A helical minibinder against a Nitrososphaerota cyclophilin TM1367-like protein

The binder covers a surface made mostly of beta strands, edged by a short helix and a loop, on a cyclophilin TM1367-like domain-containing protein from Nitrososphaerota. All structures and outcomes here are computed rather than measured.

The target sequence, possibly one domain of the protein: MSSVKKQVKIAVENLQEVKAELVRFYAPITVDEIIRKLPLEGFLASWENAIYITVDVERGAEKPVTKLRKGDIFYWPPGRVVGVALEEHSARTQTVKVGRCIDDVEPLKGARNGSRMRISPL

The starting binder, of 63 residues: MERRMRRSLRRFARRHGTRTAEQRAALFALLLRHVRILNRRGDERAARAVARLVALFAELISQ

Computed backbone of the complex, before any changes:
């Protein structure tokens, strides 16, 4: 029996951890594949109100969205990245919402490019 | 490798433009692809360096 939500934590080196959840309802196939690949780890890049890490997930744009709210977790097929939206903004074409942060994401705004970022089960 | 990467990015940006959101997204995806390749090879120093170049690229195209 699969849970609708998977509890995770987002850790960026030298910053406070952020609790979050991956939500199957947003994009069931994509979210399930991400869950199978946990923990995700990489060196983050920051661009246009989000931080991103690359992932070994190859999926198309399942139920794409046009807007991201602060704290949304998303997958973007062109870059094969999982990201966290740090502010509300218009989503890039093909953006797939996969989860949301439970804690405030303000600590993540301190992330420096190249910092190690990890998303792991709670 | 960082210097070579910066020159290649500038040349690519000049040739393909960065005026539209689609052009910027294409260049962003290219940068992320390089980070992914380096990370998969276990080259952490290079992966960090390319990730930092994303910020330089964003600054460059904002001018």
């Amino acid at each position: 029996m699969s849970s609708v939500k998977k509890q995770v934590k987002i850790a960026v080196e030298n910053l406070q951890e952020v609790k979050a959840e991956l939500v199957r309802f947003y994009a069931p196939i994509t979210v399930d594949e991400i869950i199978r690949k946990l923990p995700l780890e990489g060196f983050l890049a920051s661009w246009e109100n989000a931080i991103y890490i690359t992932v070994d997930v190859e999926r198309g744009a399942e139920k794409p969205v046009t807007k991201l709210r602060k704290g949304d977790i998303f997958y973007w097929p062109p870059g094969r990245v999982v990201g966290v939206a740090l502010e509300e903004h218009s989503a890039r074409t093909q953006t797939v919402k996969v989860g949301r942060c439970i804690d405030d994401v303000e600590p993540l705004k301190g992330a420096r490019n190249g910092s190690r970022m990890r998303i792991s089960p709670l | 490798m960082e210097r070579r990467m910066r020159r290649s990015l500038r040349r690519f940006a000049r040739r393909h433009g960065t005026r539209t959101a689609e052009q910027r997204a294409a260049l962003f995806a290219l940068l992320l692809r390089h980070v992914r390749i380096l990370n998969r090879r276990g080259d952490e120093r290079a992966a960090r360096a390319v990730a930092r170049l994303v910020a330089l690229f964003a600054e460059l195209i904002s001018q």

Each step makes substitutions in the parent, the best design so far, and is compared with it. Substituted residues are the binder's, and the residues they touch are the target's.

The first step puts threonine in place of Ala51, which rests on the target's Phe43 from helix 3. Honestly, the mutant looks like a wash in the prediction. Threonine also reaches Leu44 and Ala45, so there seems to be room for it, but no clear reward.

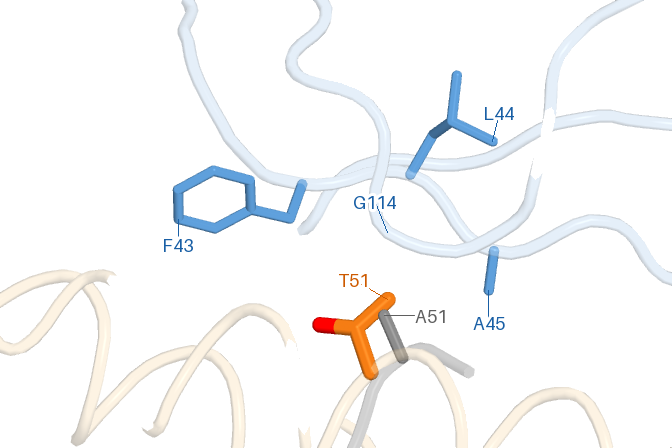
Threonine in place of Ala51 near target Phe43, Leu44 and Ala45, with the old side chain gray, the new one orange and target residues blue. Each close-up shows one of several predicted models, with close polar atoms joined by dashes; the text follows the consensus of the predictions, so the two can differ.

Next comes tyrosine in place of Phe28, a helix 2 residue lying against the target's Trp47, Tyr52, Trp76 and Arg92. Predicted binding is preserved, and the parent stays. Tyrosine loses Tyr52 but keeps the rest, probably because it offers a similar flat ring.

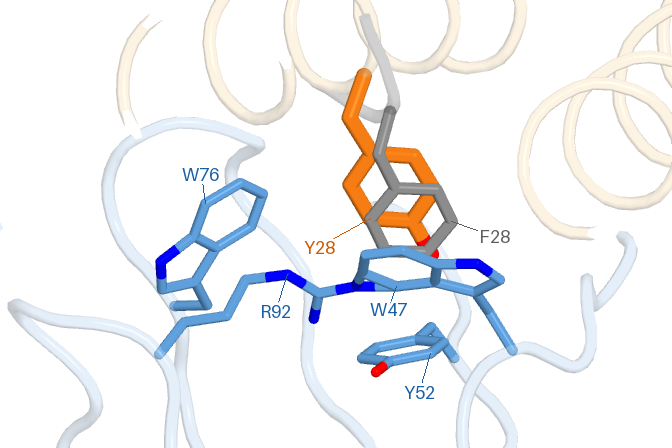
Tyrosine in place of Phe28, with target Trp47, Tyr52, Trp76 and Arg92.

Methionine goes in place of Arg24, which sits in helix 2 without a steady target contact. Relative to the parent, this makes a poorer predicted binder. The variant finds no reliable position on the target, which the parent's contacts do not explain.

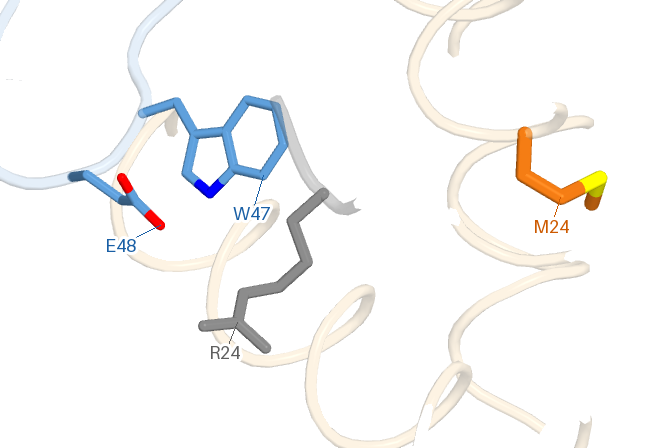
Methionine in place of Arg24, overlaid on the parent's pose near target Trp47 and Glu48.

One step combines leucine in place of Phe28, beside the target's aromatic rings, with glutamate in place of Leu32, which touches Trp76 and Val81. Modelled recognition of the target is poorer. No dependable complex emerges, and this step alone cannot separate the lost ring from the added charge.

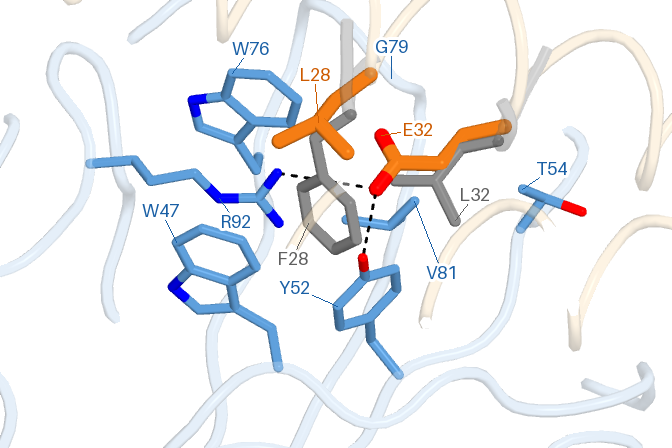
Leucine in place of Phe28 and glutamate in place of Leu32, with target Trp47, Tyr52, Trp76 and Val81.

Another pairs leucine in place of Arg24, which has no regular partner, with histidine in place of Arg52, which leans on the target's Asn113 from helix 3. The mutant looks like a step backward in the prediction. Its placement is uncertain, and neither substitution can be singled out.

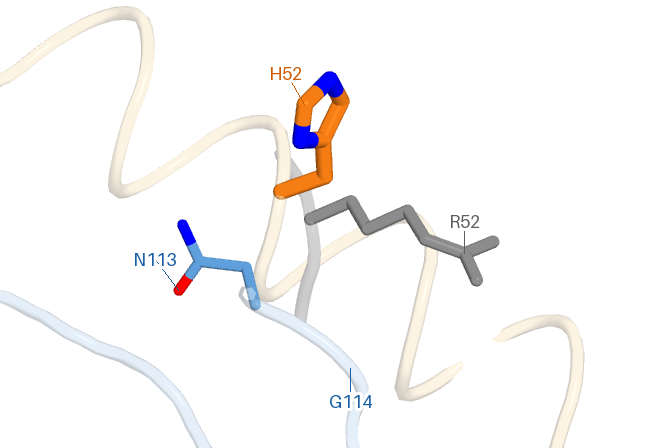
Histidine in place of Arg52, with target Asn113 and Gly114.

Glutamate in place of Leu32 is then tried alone, at the contact with Trp76 and Val81. Predicted binding is impaired. This substitution is enough to leave the binding mode unresolved, probably because a carboxylate gives up water for a nonpolar surface.

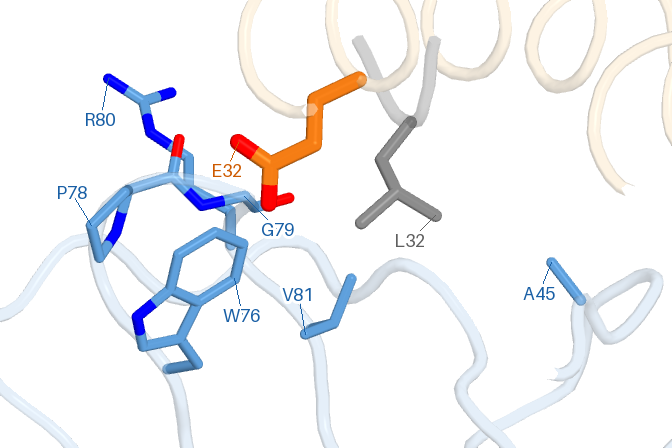
Glutamate in place of Leu32, overlaid on the parent's pose near target Ala45, Trp76 and Val81.

Arginine in place of Phe28 changes the side chain facing Trp47, Tyr52, Trp76 and Arg92. It makes a predicted equivalent of the parent, which is retained. The binder shifts, and arginine lies against both tryptophans and hydrogen bonds to Tyr52. Its flat guanidinium group may stand in for a ring, despite the like charge of the target's Arg92.

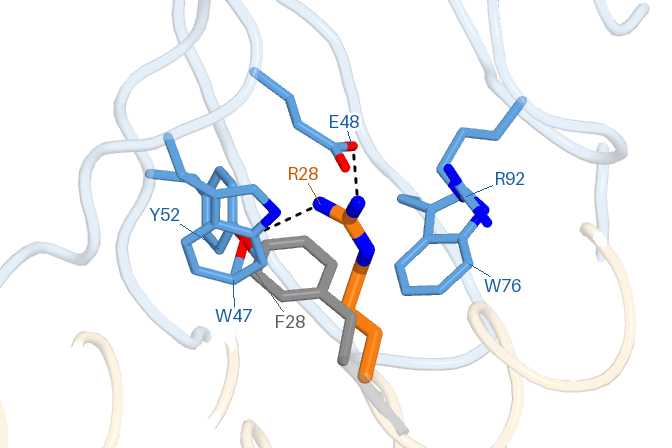
Arginine in place of Phe28, with target Trp47, Tyr52, Trp76 and Arg92.

Methionine goes in place of Leu32, the helix 2 contact with Trp76 and Val81. Modelled recognition is far better, and this variant becomes the parent. Methionine keeps Val81 and trades Trp76 for Ala45, suggesting that a flexible, unbranched nonpolar chain fits more easily. The binder's Arg33 also gains a hydrogen bond to the target's Pro78 backbone, and its Arg36 gains salt bridges to the target's Asp56 and Glu58.

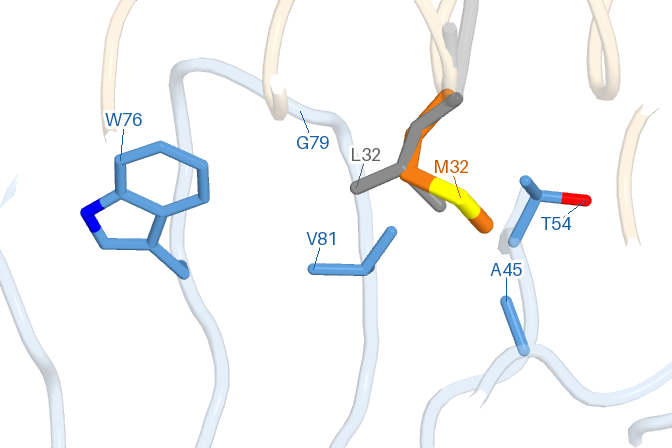
Methionine in place of Leu32, with target Ala45, Trp76 and Val81.

On this parent, threonine goes in place of Phe28, which still touches Trp47, Tyr52, Trp76 and Arg92. Honestly, the modelled mutant looks like a step backward. Threonine reaches only Trp47 and is probably too short to span the cluster.

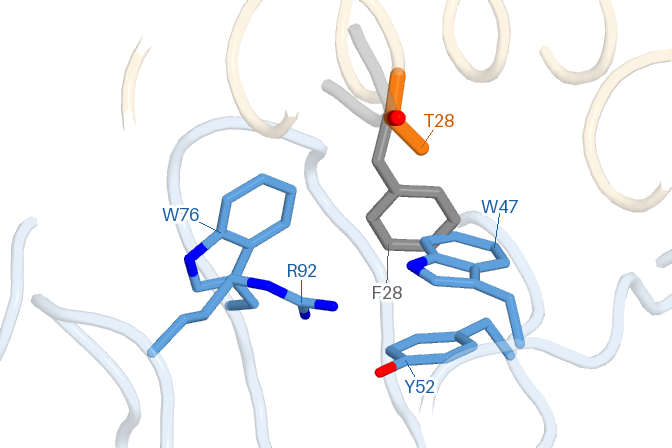
Threonine in place of Phe28, with target Trp47, Tyr52, Trp76 and Arg92.

Methionine in place of Phe28 presents another side chain to those four residues. Predicted binding is impaired. It too touches only Trp47, and the binder's Met32 loses the target's Ala45. Length and nonpolar character apparently cannot replace a flat group.

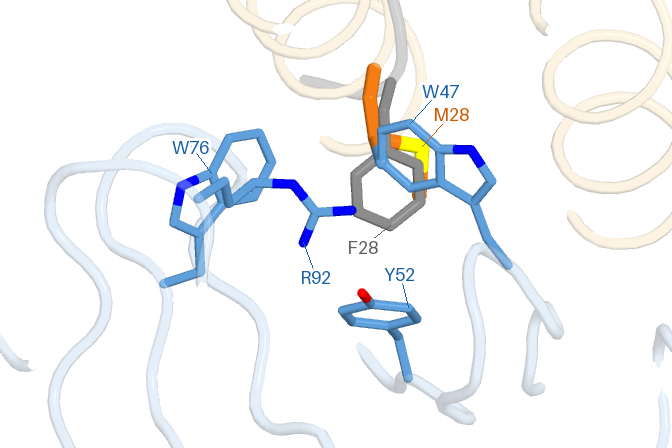
Methionine in place of Phe28, with target Trp47, Tyr52, Trp76 and Arg92.

Leucine in place of Phe28, at the same cluster, comes with valine in place of Ile61, which touches Trp47 from helix 3. Together they make a poorer predicted binder. Leucine keeps only the two tryptophans and valine has no steady partner, so either loss of packing could be responsible.

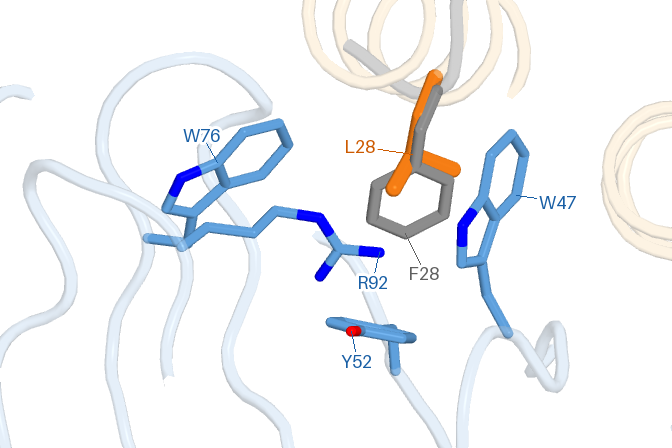
Leucine in place of Phe28, with target Trp47, Tyr52, Trp76 and Arg92.

In helix 2, glycine goes in place of both Gln23, which has no steady target contact, and Ala25, which rests on Trp76. Modelled recognition is better, and both substitutions are carried forward. Gly23 still has no partner, and Gly25 only grazes Trp76 and Arg92. These contacts do not explain the gain, and neither glycine can be credited alone.

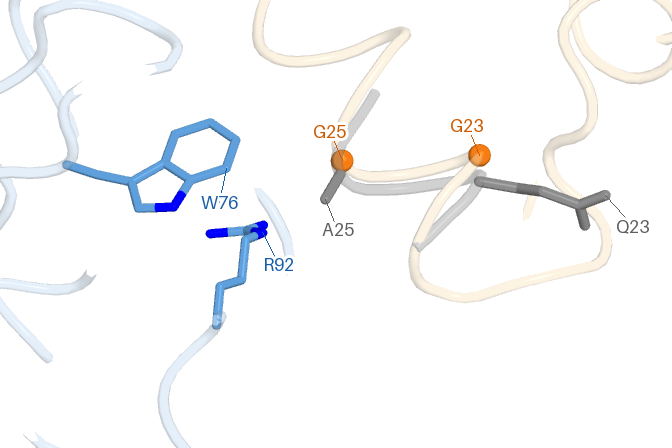
Glycine in place of Gln23 and Ala25, with target Trp76 and Arg92.

Leucine goes in place of Arg24, which in this parent forms a salt bridge with the target's Glu48. The mutant looks like a large step backward in the prediction. Leucine loses the bridge and merely brushes Trp47. The lost charge may matter, though replacing this arginine is also unfavorable in the starting design, where it has no steady bridge.

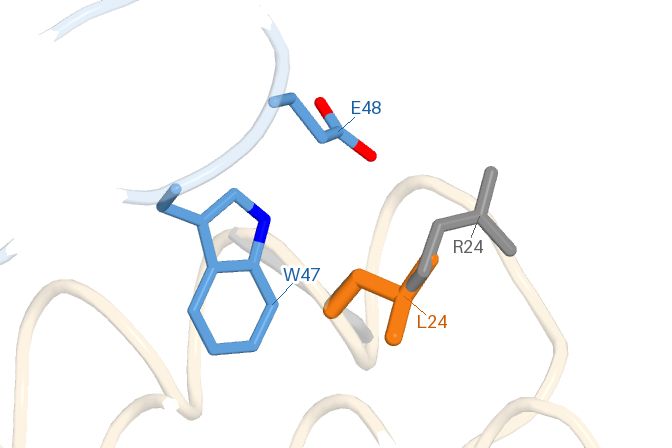
Leucine in place of Arg24, with target Trp47 and Glu48.

Alanine in place of Phe28, at the aromatic cluster, is paired with glutamate in place of Ile61, on Trp47. Predicted binding is severely impaired. Alanine touches only Trp47. Glutamate keeps Trp47 and pairs with Arg92 but sits near the target's Glu48, which loses its bridge to the binder's Arg24. Lost packing and repulsion may both contribute.

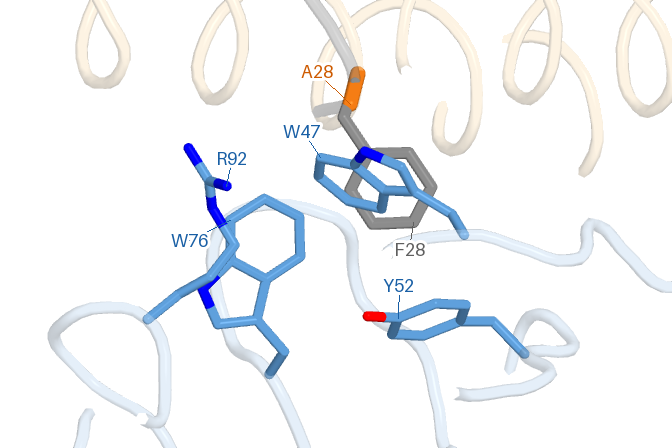
Alanine in place of Phe28, with target Trp47, Tyr52, Trp76 and Arg92.

Leucine goes in place of both Phe28, at that cluster, and Glu44, which touches the target's Phe43 and forms a salt bridge with its Arg116 from helix 3. The result is a poorer predicted binder than the parent. Leu28 keeps the three aromatic partners but not Arg92, while Leu44 keeps Phe43 but loses the bridge. Either could account for the decline.

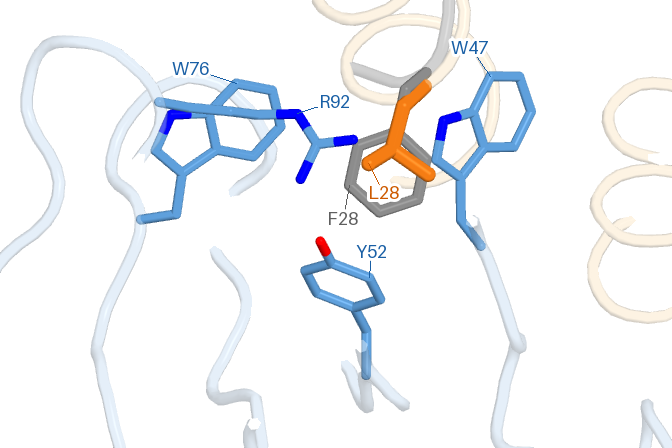
Leucine in place of Phe28, with target Trp47, Tyr52, Trp76 and Arg92.

Aspartate in place of Glu44 shortens the acid facing Phe43 and Arg116. Modelled recognition is intact, and the parent stays. Both contacts persist, so the shorter side chain evidently reaches far enough.

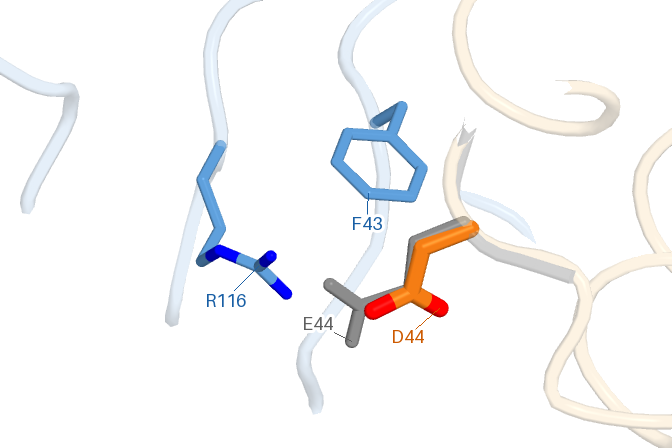
Aspartate in place of Glu44, with target Phe43 and Arg116.

Lysine goes in place of Met32, which sits on the target's Ala45 and Val81. Honestly, the modelled mutant looks like a large step backward. No trustworthy complex appears. With the glutamate result, this suggests that the site resists charge of either sign.

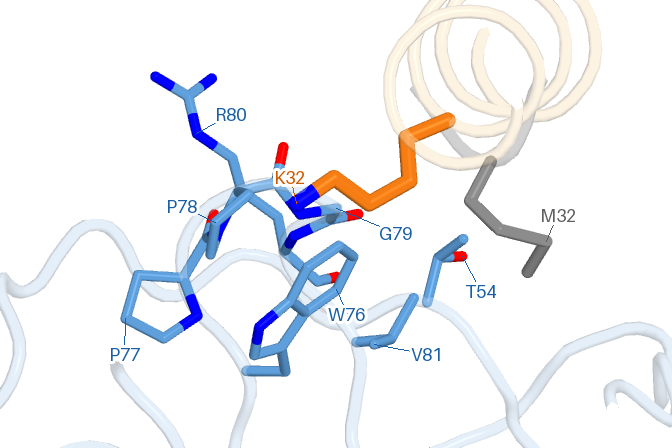
Lysine in place of Met32, overlaid on the parent's pose near target Trp76, Arg80 and Val81.

Serine goes in place of Asn39, a helix 2 residue that only skims the target's Glu41, Gly42, Phe43 and Thr54. Predicted binding is greatly improved, and the substitution is kept. Serine touches the target's Gly42 and hydrogen bonds to its Phe43 backbone, perhaps because a smaller side chain lets the helix settle against the strand. The binder shifts, its own Gly42 backbone bonding to the target's Arg116 and its Val50 meeting Phe43. Its Arg24 trades the Glu48 bridge for packing on Trp47, and its Phe28 and Arg33 lose their links to the target's Arg92 and Pro78.

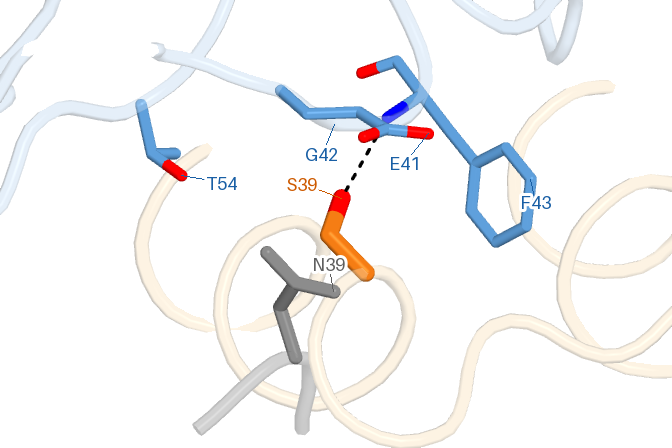
Serine in place of Asn39, with target Glu41, Gly42, Phe43 and Thr54.

The best design carries Gly23, Gly25, Met32 and Ser39. It has a confidently modelled interface and is predicted to bind far better than the start.

Its sequence: MERRMRRSLRRFARRHGTRTAEGRGALFALLMRHVRILSRRGDERAARAVARLVALFAELISQ

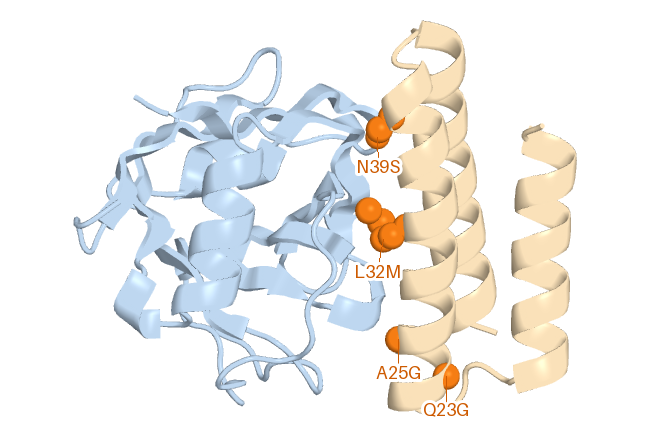
The final complex, with the target pale blue, the binder pale orange and the side chains that differ from the start as orange spheres.

For this target, the predictions favor a large, flat side chain at binder position 28, against the target's Trp47, Tyr52 and Trp76. Phenylalanine serves, and tyrosine and arginine match it in the starting design. They favor methionine at 32, over the target's Ala45 and Val81, and a small hydrogen-bonding serine at 39, beside the target's Phe43 backbone. Arginine is worth keeping at 24, and the glycines at 23 and 25 are supported only as a pair.

Nonpolar helix 3 residues complete the modelled interface, with the binder's Ala47 and Val50 on Phe43, Val54 on Ala45, and Phe57 and Ile61 on Trp47, though none is tested alone. Either acid is tolerated at 44. The predictions argue against charge at 32, threonine or methionine at 28, and nonpolar replacements for Arg24.